# A nanobody against an Actinomycetes acetyltransferase

The surface that this nanobody covered on its target, an acetyltransferase from Actinomycetes, consisted mainly of a long loop mixing acidic and hydrophobic residues, together with parts of nearby strands and loops. Nothing here was measured: the structures were computed, and every judgment of binding was inferred from them.

Target sequence: MHALDPSALSHESVTFFTAREDGALLGCGALKEIDAQQGEIKSMRTISAARGRGVAALVLTRIVDVARQRRYERLCLETGTEHFFAPARRLYSRNGFTECEPFGDYLPDPNSVFMSRVLNAEG

Starting nanobody: DVQLVESGGGLVQAGGSLRLSCAASGFTFSFYVMYWGRQAPGKGREWVSGINARGTKTAYASSVKGRFTISRDNAKNTLYLQMNNLKPEDTALYYCVKLKSGPRYYDLLDDKYAYWGQGTQVTVSS

Co-folded model of the target and the binder:
């Protein structure tokens, strides 16, 4: 299945997202289905020239919206432990993600930080 | 509250088989890595096996690899341990284990960082 709009594109349970300005790609991300209750955020990228402009936050907001529409109970992600990844960890924390145990197909890994956000939680 | 209830233990002759079960409640079982641990009489706790949340990757202590198989049924909130070719040194109290939320590197053998069930006794006679 192929489409030009990444939010409508699906391939093997993966939906791709882009952020563009005047047709130019500024950043991207993906939402992979883990199961009926969970999605995984993957492939978050922002081009160097667009850093510091809120591109990653915009893409993340779109991913969260789609995850809610799909009625996932939570969104999950894996990122790095090194200080190089600290900005990414702060972005996710600001957007309601907290550290969690490994999810899906992951096992504990000293180079990985796992984070999740509960969606539509009632209690 | 997290509850882990093990069953399926018993007395078996060396070379025999047993299948342990762990009924889990108080958390969304399918979200979490799960483990089996054991404690032989007069000895400390030891890790036996682990399985990722989806059930697609497993790990085993060297002493049981090839003889024990961990599995899970996420629809039934149940963890299993199939134990084949049992040996007297496998005699122990067997526990289902879930890590608590917290630091990225934690010791599952320490109650501070893990929930351990009540255990089910496995006794292997020679």
């Amino acid at each position: 299945m192929h489409a030009l709009d990444p939010s409508a594109l699906s391939h093997e349970s993966v939906t791709f997202f882009t952020a563009r300005e005047d047709g130019a790609l500024l950043g991207c991300g993906a939402l992979k289905e883990i199961d009926a209750q969970q999605g995984e955020i993957k492939s978050m990228r922002t081009i160097s020239a667009a850093r510091g402009r809120g591109v990653a936050a915009l893409v993340l907001t779109r991913i969260v919206d789609v995850a809610r529409q799909r009625r996932y109970e939570r969104l999950c992600l894996e990122t790095g432990t090194e200080h190089f990844f600290a900005p990414a960890r702060r972005l996710y924390s600001r957007n309601g993600f907290t550290e969690c145990e490994p999810f899906g197909d992951y096992l504990p890994d000293p180079n990985s930080v796992f984070m999740s956000r509960v969606l539509n939680a009632e209690g | 509250d997290v509850q882990l209830v093990e069953s399926g233990g018993g007395l078996v002759q060396a070379g025999g088989s047993l299948r342990l079960s762990c009924a889990a409640s108080g958390f969304t079982f399918s979200f979490y890595v799960m483990y089996w641990g054991r404690q032989a009489p007069g000895k400390g706790r030891e890790w036996v096996s682990g399985i990722n949340a989806r059930g697609t990757k497993t790990a085993y202590a060297s002493s049981v690899k090839g003889r024990f198989t961990i599995s899970r049924d996420n629809a039934k909130n149940t963890l299993y341990l199939q134990m084949n070719n049992l040996k007297p040194e496998d005699t122990a109290l067997y526990y289902c284990v879930k890590l608590k939320s917290g630091p990225r590197y934690y010791d599952l053998l320490d109650d501070k960082y893990a929930y351990w069930g009540q255990g089910t006794q496995v006794t292997v006679s020679s």

Residues are numbered sequentially along each chain, not by an antibody scheme. Each step mutated the parent sequence, meaning the best design up to that point, and was compared with it.

## CDR1 and CDR2 at the target's Arg74 and Asp105

Step 1 put tryptophan in place of the binder's Phe31, in CDR1, and what this did was boost predicted binding. The starting nanobody could not be placed reliably on the target. Trp31 lay against the target's Gln38, Glu73 and Arg74, with a backbone hydrogen bond to Arg74. The broad indole probably covered the carbon stems of these polar side chains better than a phenyl ring could. This variant became the parent sequence.

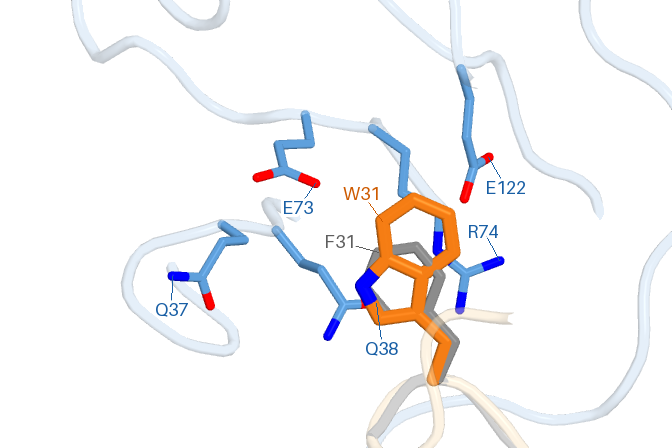
Tryptophan (orange) in place of Phe31 (gray), with the target's Gln37, Gln38, Glu73, Arg74 and Glu122 in blue. These views use one predicted model apiece and draw its polar contacts as dashes; only those that persist from model to model count as bonds in the text.

With lysine in place of Asn52 in CDR2, step 2 was expected to decrease binding sharply. Asn52 had touched the target's Asp105 and Leu107 and hydrogen-bonded to the Asp105 backbone, whereas the variant had no dependable docking. Lysine beside an aspartate looked attractive on charge alone, but the long side chain may have lacked room. The mutation was dropped.

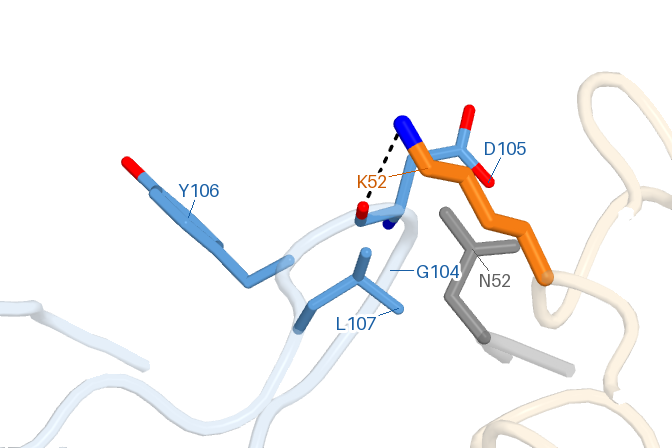
Lysine in place of Asn52, beside the target's Gly104, Asp105, Tyr106 and Leu107.

Once step 3 put isoleucine in place of Trp31, the binder was predicted to grip far more loosely than the parent sequence. The tryptophan's contacts with the target's Gln38, Glu73 and Arg74 gave way to an uncertain complex, suggesting that hydrophobicity alone was not enough here. Trp31 stayed.

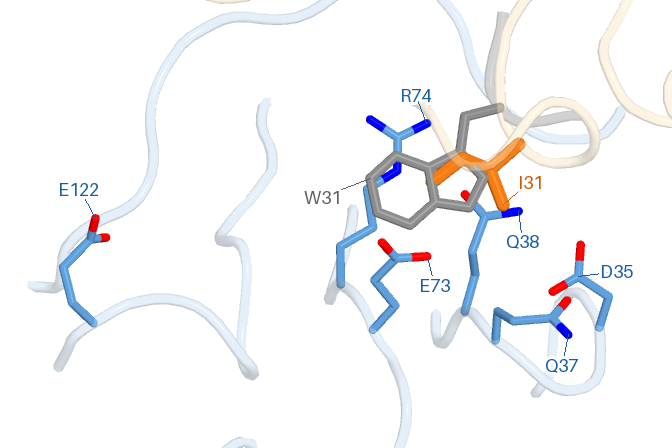
Isoleucine in place of Trp31, with target residues including Gln38, Glu73 and Arg74.

Step 4 set valine in place of the binder's Trp31 against the parent sequence, and its computed binding was far inferior. Again no trustworthy placement emerged. Short and branched, valine presumably could not span the target's Gln38, Glu73 and Arg74 as the flat indole had, and it was discarded.

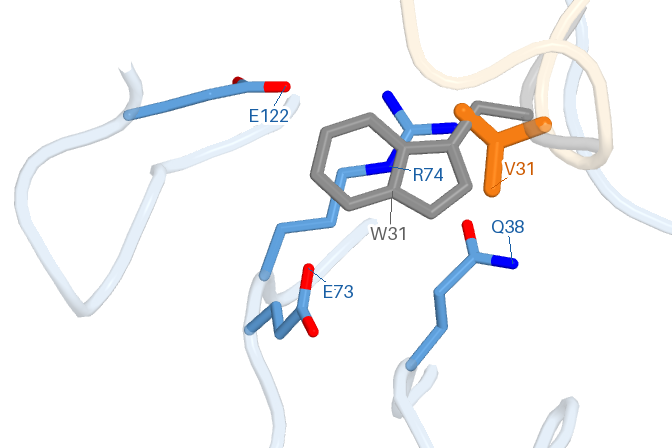
Valine in place of Trp31, laid onto the earlier design's pose beside the target's Gln38, Glu73, Arg74 and Glu122.

## Around the target's loop from Pro102 to Pro108

In step 5, with valine in place of the binder's Tyr106 in CDR3, predicted recognition of the target was poorer. The tyrosine had only grazed the target's Pro102, yet without it the nanobody could not be positioned with confidence. So light a contact did not readily explain the loss. The tyrosine was kept.

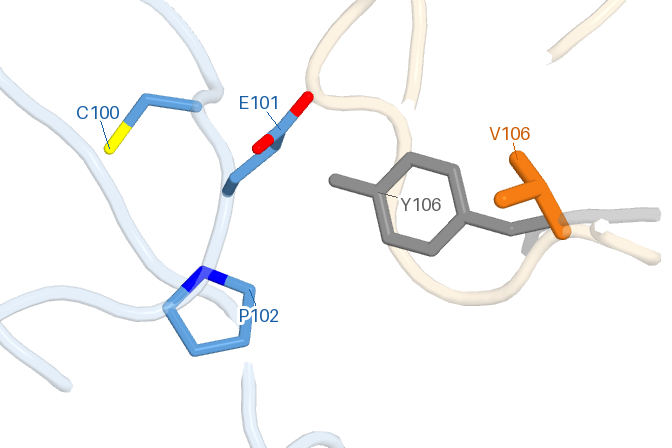
Valine in place of the binder's Tyr106, near the target's Cys100, Glu101 and Pro102.

Step 6 put serine in place of the binder's Asn52, which greatly boosted predicted binding. Serine still rested against the target's Asp105 and Leu107, although the hydrogen bond to the Asp105 backbone was gone. Elsewhere, the binder's Trp31 gained a hydrogen bond to the target's Gln37, and the binder's Tyr105 met the target's Pro108. Taken with the lysine result, this suggested that a small residue let CDR2 settle against the loop. Ser52 joined Trp31 in the parent sequence.

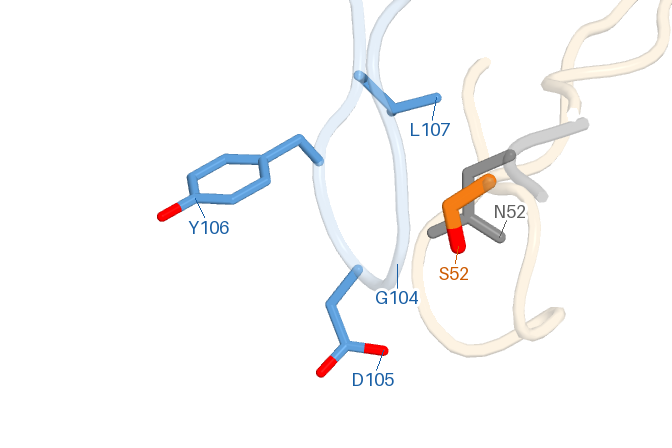
Serine in place of Asn52, beside the target's Gly104, Asp105, Tyr106 and Leu107.

For the step 7 variant, with alanine in place of Tyr35 in CDR1, binding was expected to decrease. The tyrosine had brushed the target's Pro108, while alanine made no lasting contact. The binder's Val33 now met that proline as its Tyr105 left it, and its Arg104 reached the target's Val113. These gains apparently did not make up for the missing ring, and the parent sequence stood.

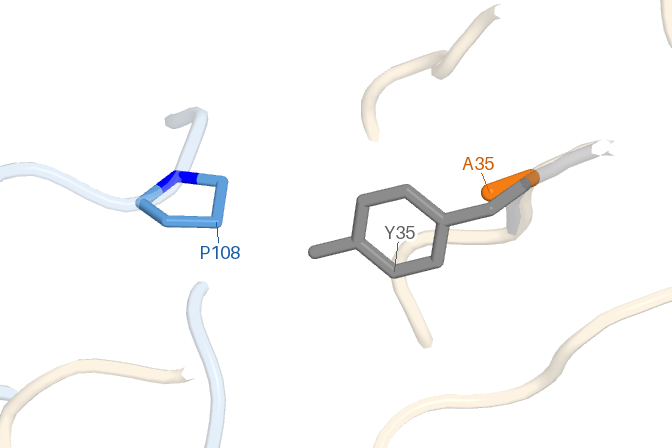
Alanine in place of Tyr35, near the target's Pro108.

Once step 8 put asparagine in place of Lys57 in CDR2, the modelled grip was about as tight as before. Both side chains leaned on the target's Leu107. Asparagine added a hydrogen bond to the backbone of the target's Asp105, while the binder's Trp31 lost its bond to the target's Gln37. Gain and loss may have cancelled, and the mutation was not carried forward.

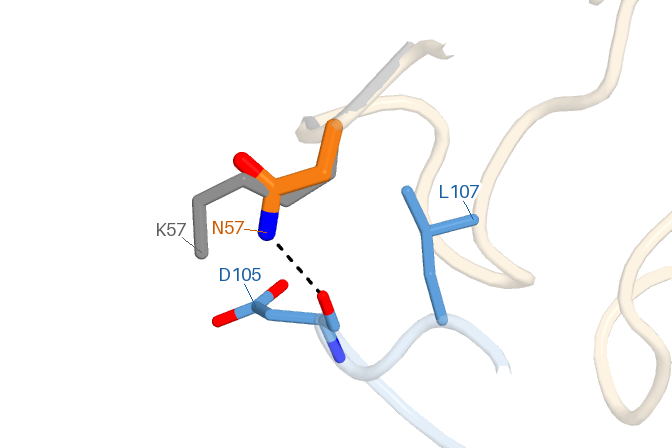
Asparagine in place of Lys57, with the target's Asp105 and Leu107.

## CDR1 at the target's Gln38 and Glu101

Step 9 compared leucine in place of the binder's Trp31 with the parent sequence, and predicted binding was far inferior. Leucine still touched the target's Gln38, but lost the contacts with Glu73 and Arg74 and the hydrogen bonds to Gln37 and Arg74. A new contact between the binder's Arg54 and the target's Asp105 did not compensate. Like isoleucine and valine, leucine seemed to cover too little of this patch, so Trp31 remained.

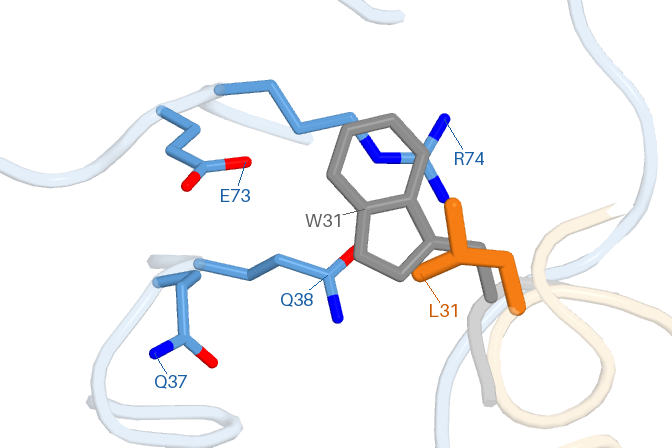
Leucine in place of Trp31, with the target's Gln37, Gln38, Glu73 and Arg74.

Step 10 gave the binder serine in place of Tyr32, phenylalanine in place of Tyr35 and proline in place of Ser101, and predicted recognition was better. Tyr32 had simply lain against the target's Glu101, whereas Ser32 hydrogen-bonded to it. Phe35 sat more fully on the target's Pro108 than tyrosine had, a natural pairing of nonpolar rings. In CDR3, Pro101 gave up the serine's backbone hydrogen bond to the target's Glu101 and made no stable contact.

That glutamate also gained a salt bridge with the binder's Lys98 and a contact with its Leu99, while the binder's Arg104 came close to a like charge, the target's Arg89. The binder's Trp31, Ser52 and Tyr105 lost their links to the target's Gln37, Leu107 and Pro108, respectively. Fuller engagement of the glutamate may have helped, but no single mutation could be credited. All three entered the parent sequence.

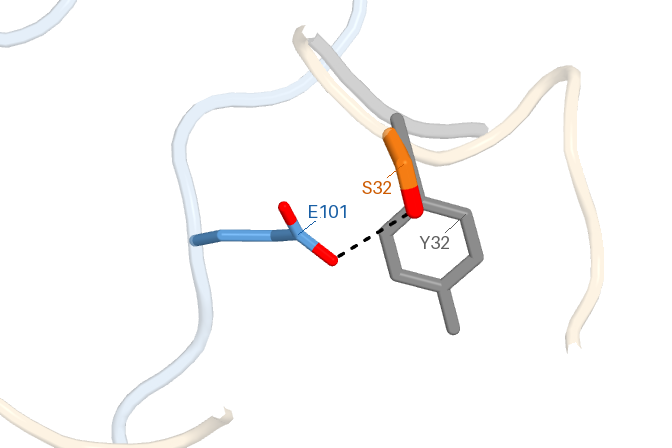
Serine in place of Tyr32, with the target's Glu101.

## CDR2 and CDR3 along the acidic loop

Step 11 combined methionine in place of Ile51, asparagine in place of Lys57 and asparagine in place of Asp107 in the binder, and binding was expected to stay about level. Met51, like isoleucine, only skimmed the target's Leu107. Asn57 kept the contact with that leucine and again bonded to the backbone of the target's Asp105, with no evident benefit. The binder's position 107 had no persistent contact in either form. None of these mutations was retained.

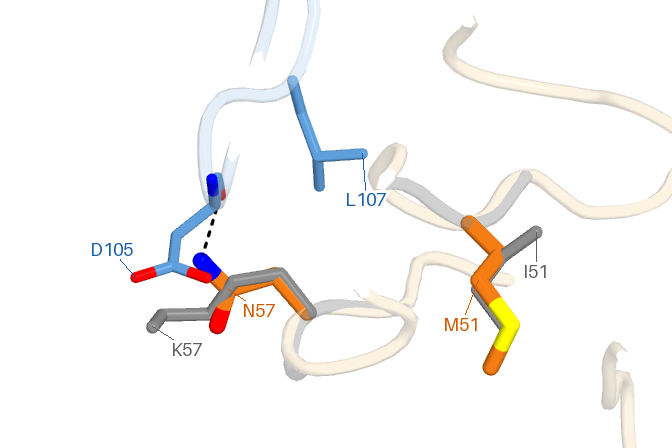
Asparagine in place of Lys57 and methionine in place of Ile51, with the target's Asp105 and Leu107.

Once step 12 put tyrosine in place of Arg104 in CDR3, the binder was predicted to hold on about as tightly as the parent sequence. Arginine had formed a salt bridge with the target's Glu99 and touched its Val113, but had also sat near its Arg89. Tyrosine made no consistent contact. Losing an attraction and a repulsion together may have left little net change. Arg104 stayed.

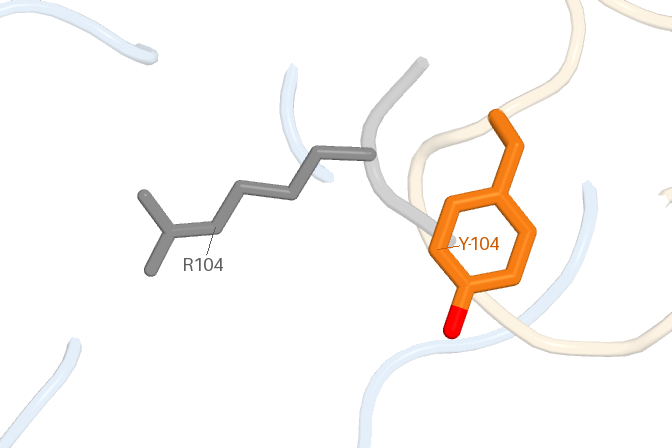
Tyrosine in place of Arg104, with the old binder laid onto the new pose and no target residue close enough to draw.

The step 13 binder carried tyrosine in place of Phe35, lysine in place of Ser52 and phenylalanine in place of Ala53, and its computed binding was far inferior to that of the parent sequence. No reliable complex emerged. Previously, Phe35 had met the target's Pro108, Ser52 its Asp105, and Ala53 its Phe103 and Gly104, with a hydrogen bond between the alanine and glycine backbones. Crowding in CDR2 was a plausible cause, given step 2, though the three effects could not be separated. The set was dropped.

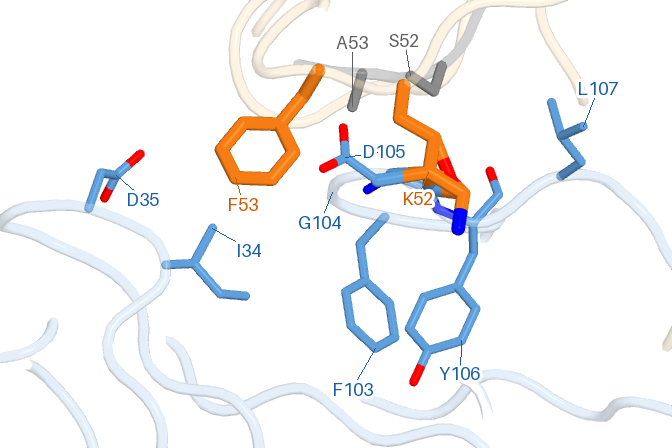
Lysine in place of Ser52 and phenylalanine in place of Ala53, with target residues including Phe103, Gly104 and Asp105.

In step 14, with methionine in place of Ile51, asparagine in place of Lys57 and glycine in place of Arg104, the binder's predicted recognition of the target was essentially intact. Met51 and Asn57 behaved as in step 11. Gly104 exchanged the arginine's interactions with the target's Arg89, Glu99 and Val113 for a backbone hydrogen bond to Glu99, and the binder's Trp31 lost its backbone bond to the target's Arg74. The side chain of Arg104 again appeared dispensable, but the parent sequence was unchanged.

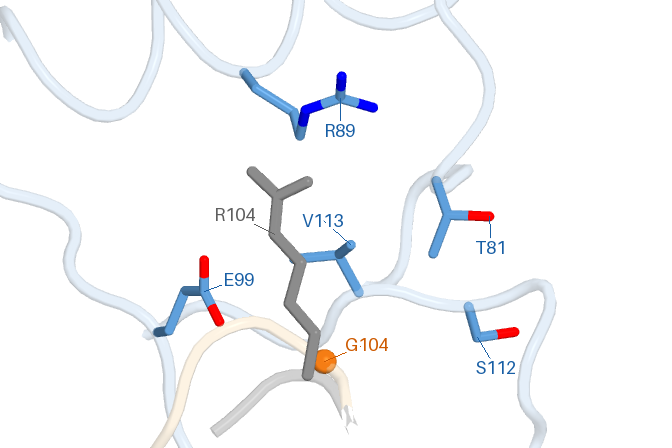
Glycine in place of Arg104, with target residues including Arg89, Glu99 and Val113.

## The patches at the target's Arg74 and Gly104

What histidine in place of the binder's Trp31 did, in step 15, was reduce predicted binding. Histidine stayed against the target's Gln38 and Arg74 and hydrogen-bonded to the latter, but no longer reached Glu73. The binder's Leu99 also lost touch with the target's Glu101. The smaller ring seemed to do only part of the indole's job, and tryptophan was kept.

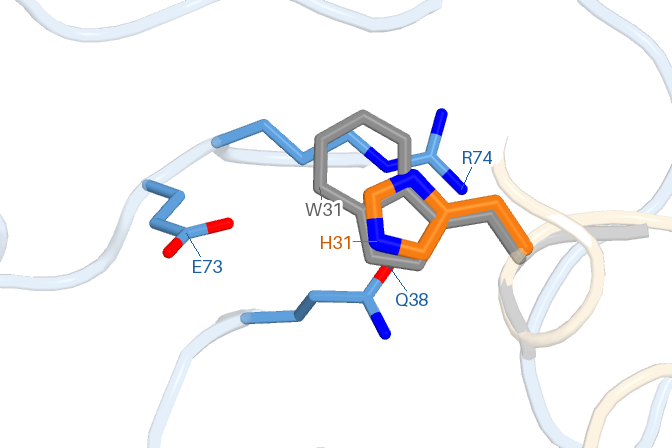
Histidine in place of Trp31, with the target's Gln38, Glu73 and Arg74.

With tryptophan in place of Ile51, leucine in place of Ala53 and glutamine in place of Arg54, all in CDR2, step 16 was expected to decrease binding steeply. The variant had no convincing placement. Ile51 had scarcely reached the target's Leu107, but Ala53 and Arg54 had both bonded backbone to backbone with its Gly104. Arg54 had also touched the target's Ile34 and formed a salt bridge with its Asp105. Added bulk, lost charge or both could have been responsible, and the mutations were discarded.

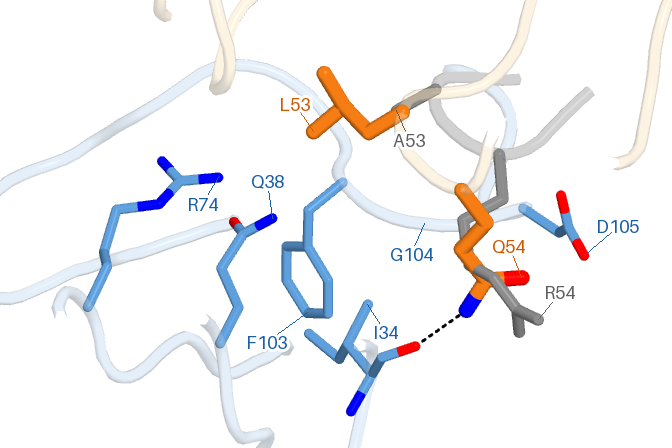
Glutamine in place of Arg54 and leucine in place of Ala53, with target residues including Ile34, Phe103, Gly104 and Asp105.

## The whole interface

The best design was the parent sequence established in step 10, carrying Trp31, Ser32, Phe35, Ser52 and Pro101. Its predicted binding was far better than that of the starting nanobody, and its interface was modelled with moderate confidence.

Final nanobody: DVQLVESGGGLVQAGGSLRLSCAASGFTFSWSVMFWGRQAPGKGREWVSGISARGTKTAYASSVKGRFTISRDNAKNTLYLQMNNLKPEDTALYYCVKLKPGPRYYDLLDDKYAYWGQGTQVTVSS

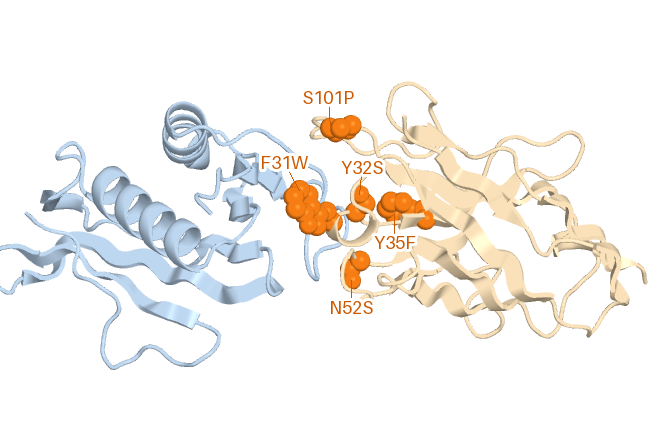
The whole final complex, with the target pale blue, the binder pale orange and side chains that differ from the start as orange spheres.

The predictions favored a broad aromatic side chain at binder position 31, over the target's Gln38, Glu73 and Arg74, where tryptophan beat every smaller residue tried. They also favored a small residue, serine, at binder position 52 beside the target's Asp105. Next to it, the best design kept a compact Ala53 and a positive Arg54 against the target's Gly104 and Asp105, although neither was tested alone.

Aromatic rings at binder positions 35 and 106 were preferred near the target's Pro108 and Pro102, and the favored arrangement offered the target's Glu101 a hydroxyl from Ser32 and a positive charge from Lys98. Binder positions 57 and 104 tolerated the replacements tried, with no predicted gain from an added hydrogen bond. The changes to avoid, according to the predictions, were shrinking the binder's Trp31, removing the rings at 35 or 106, and adding bulk around 52 and 53.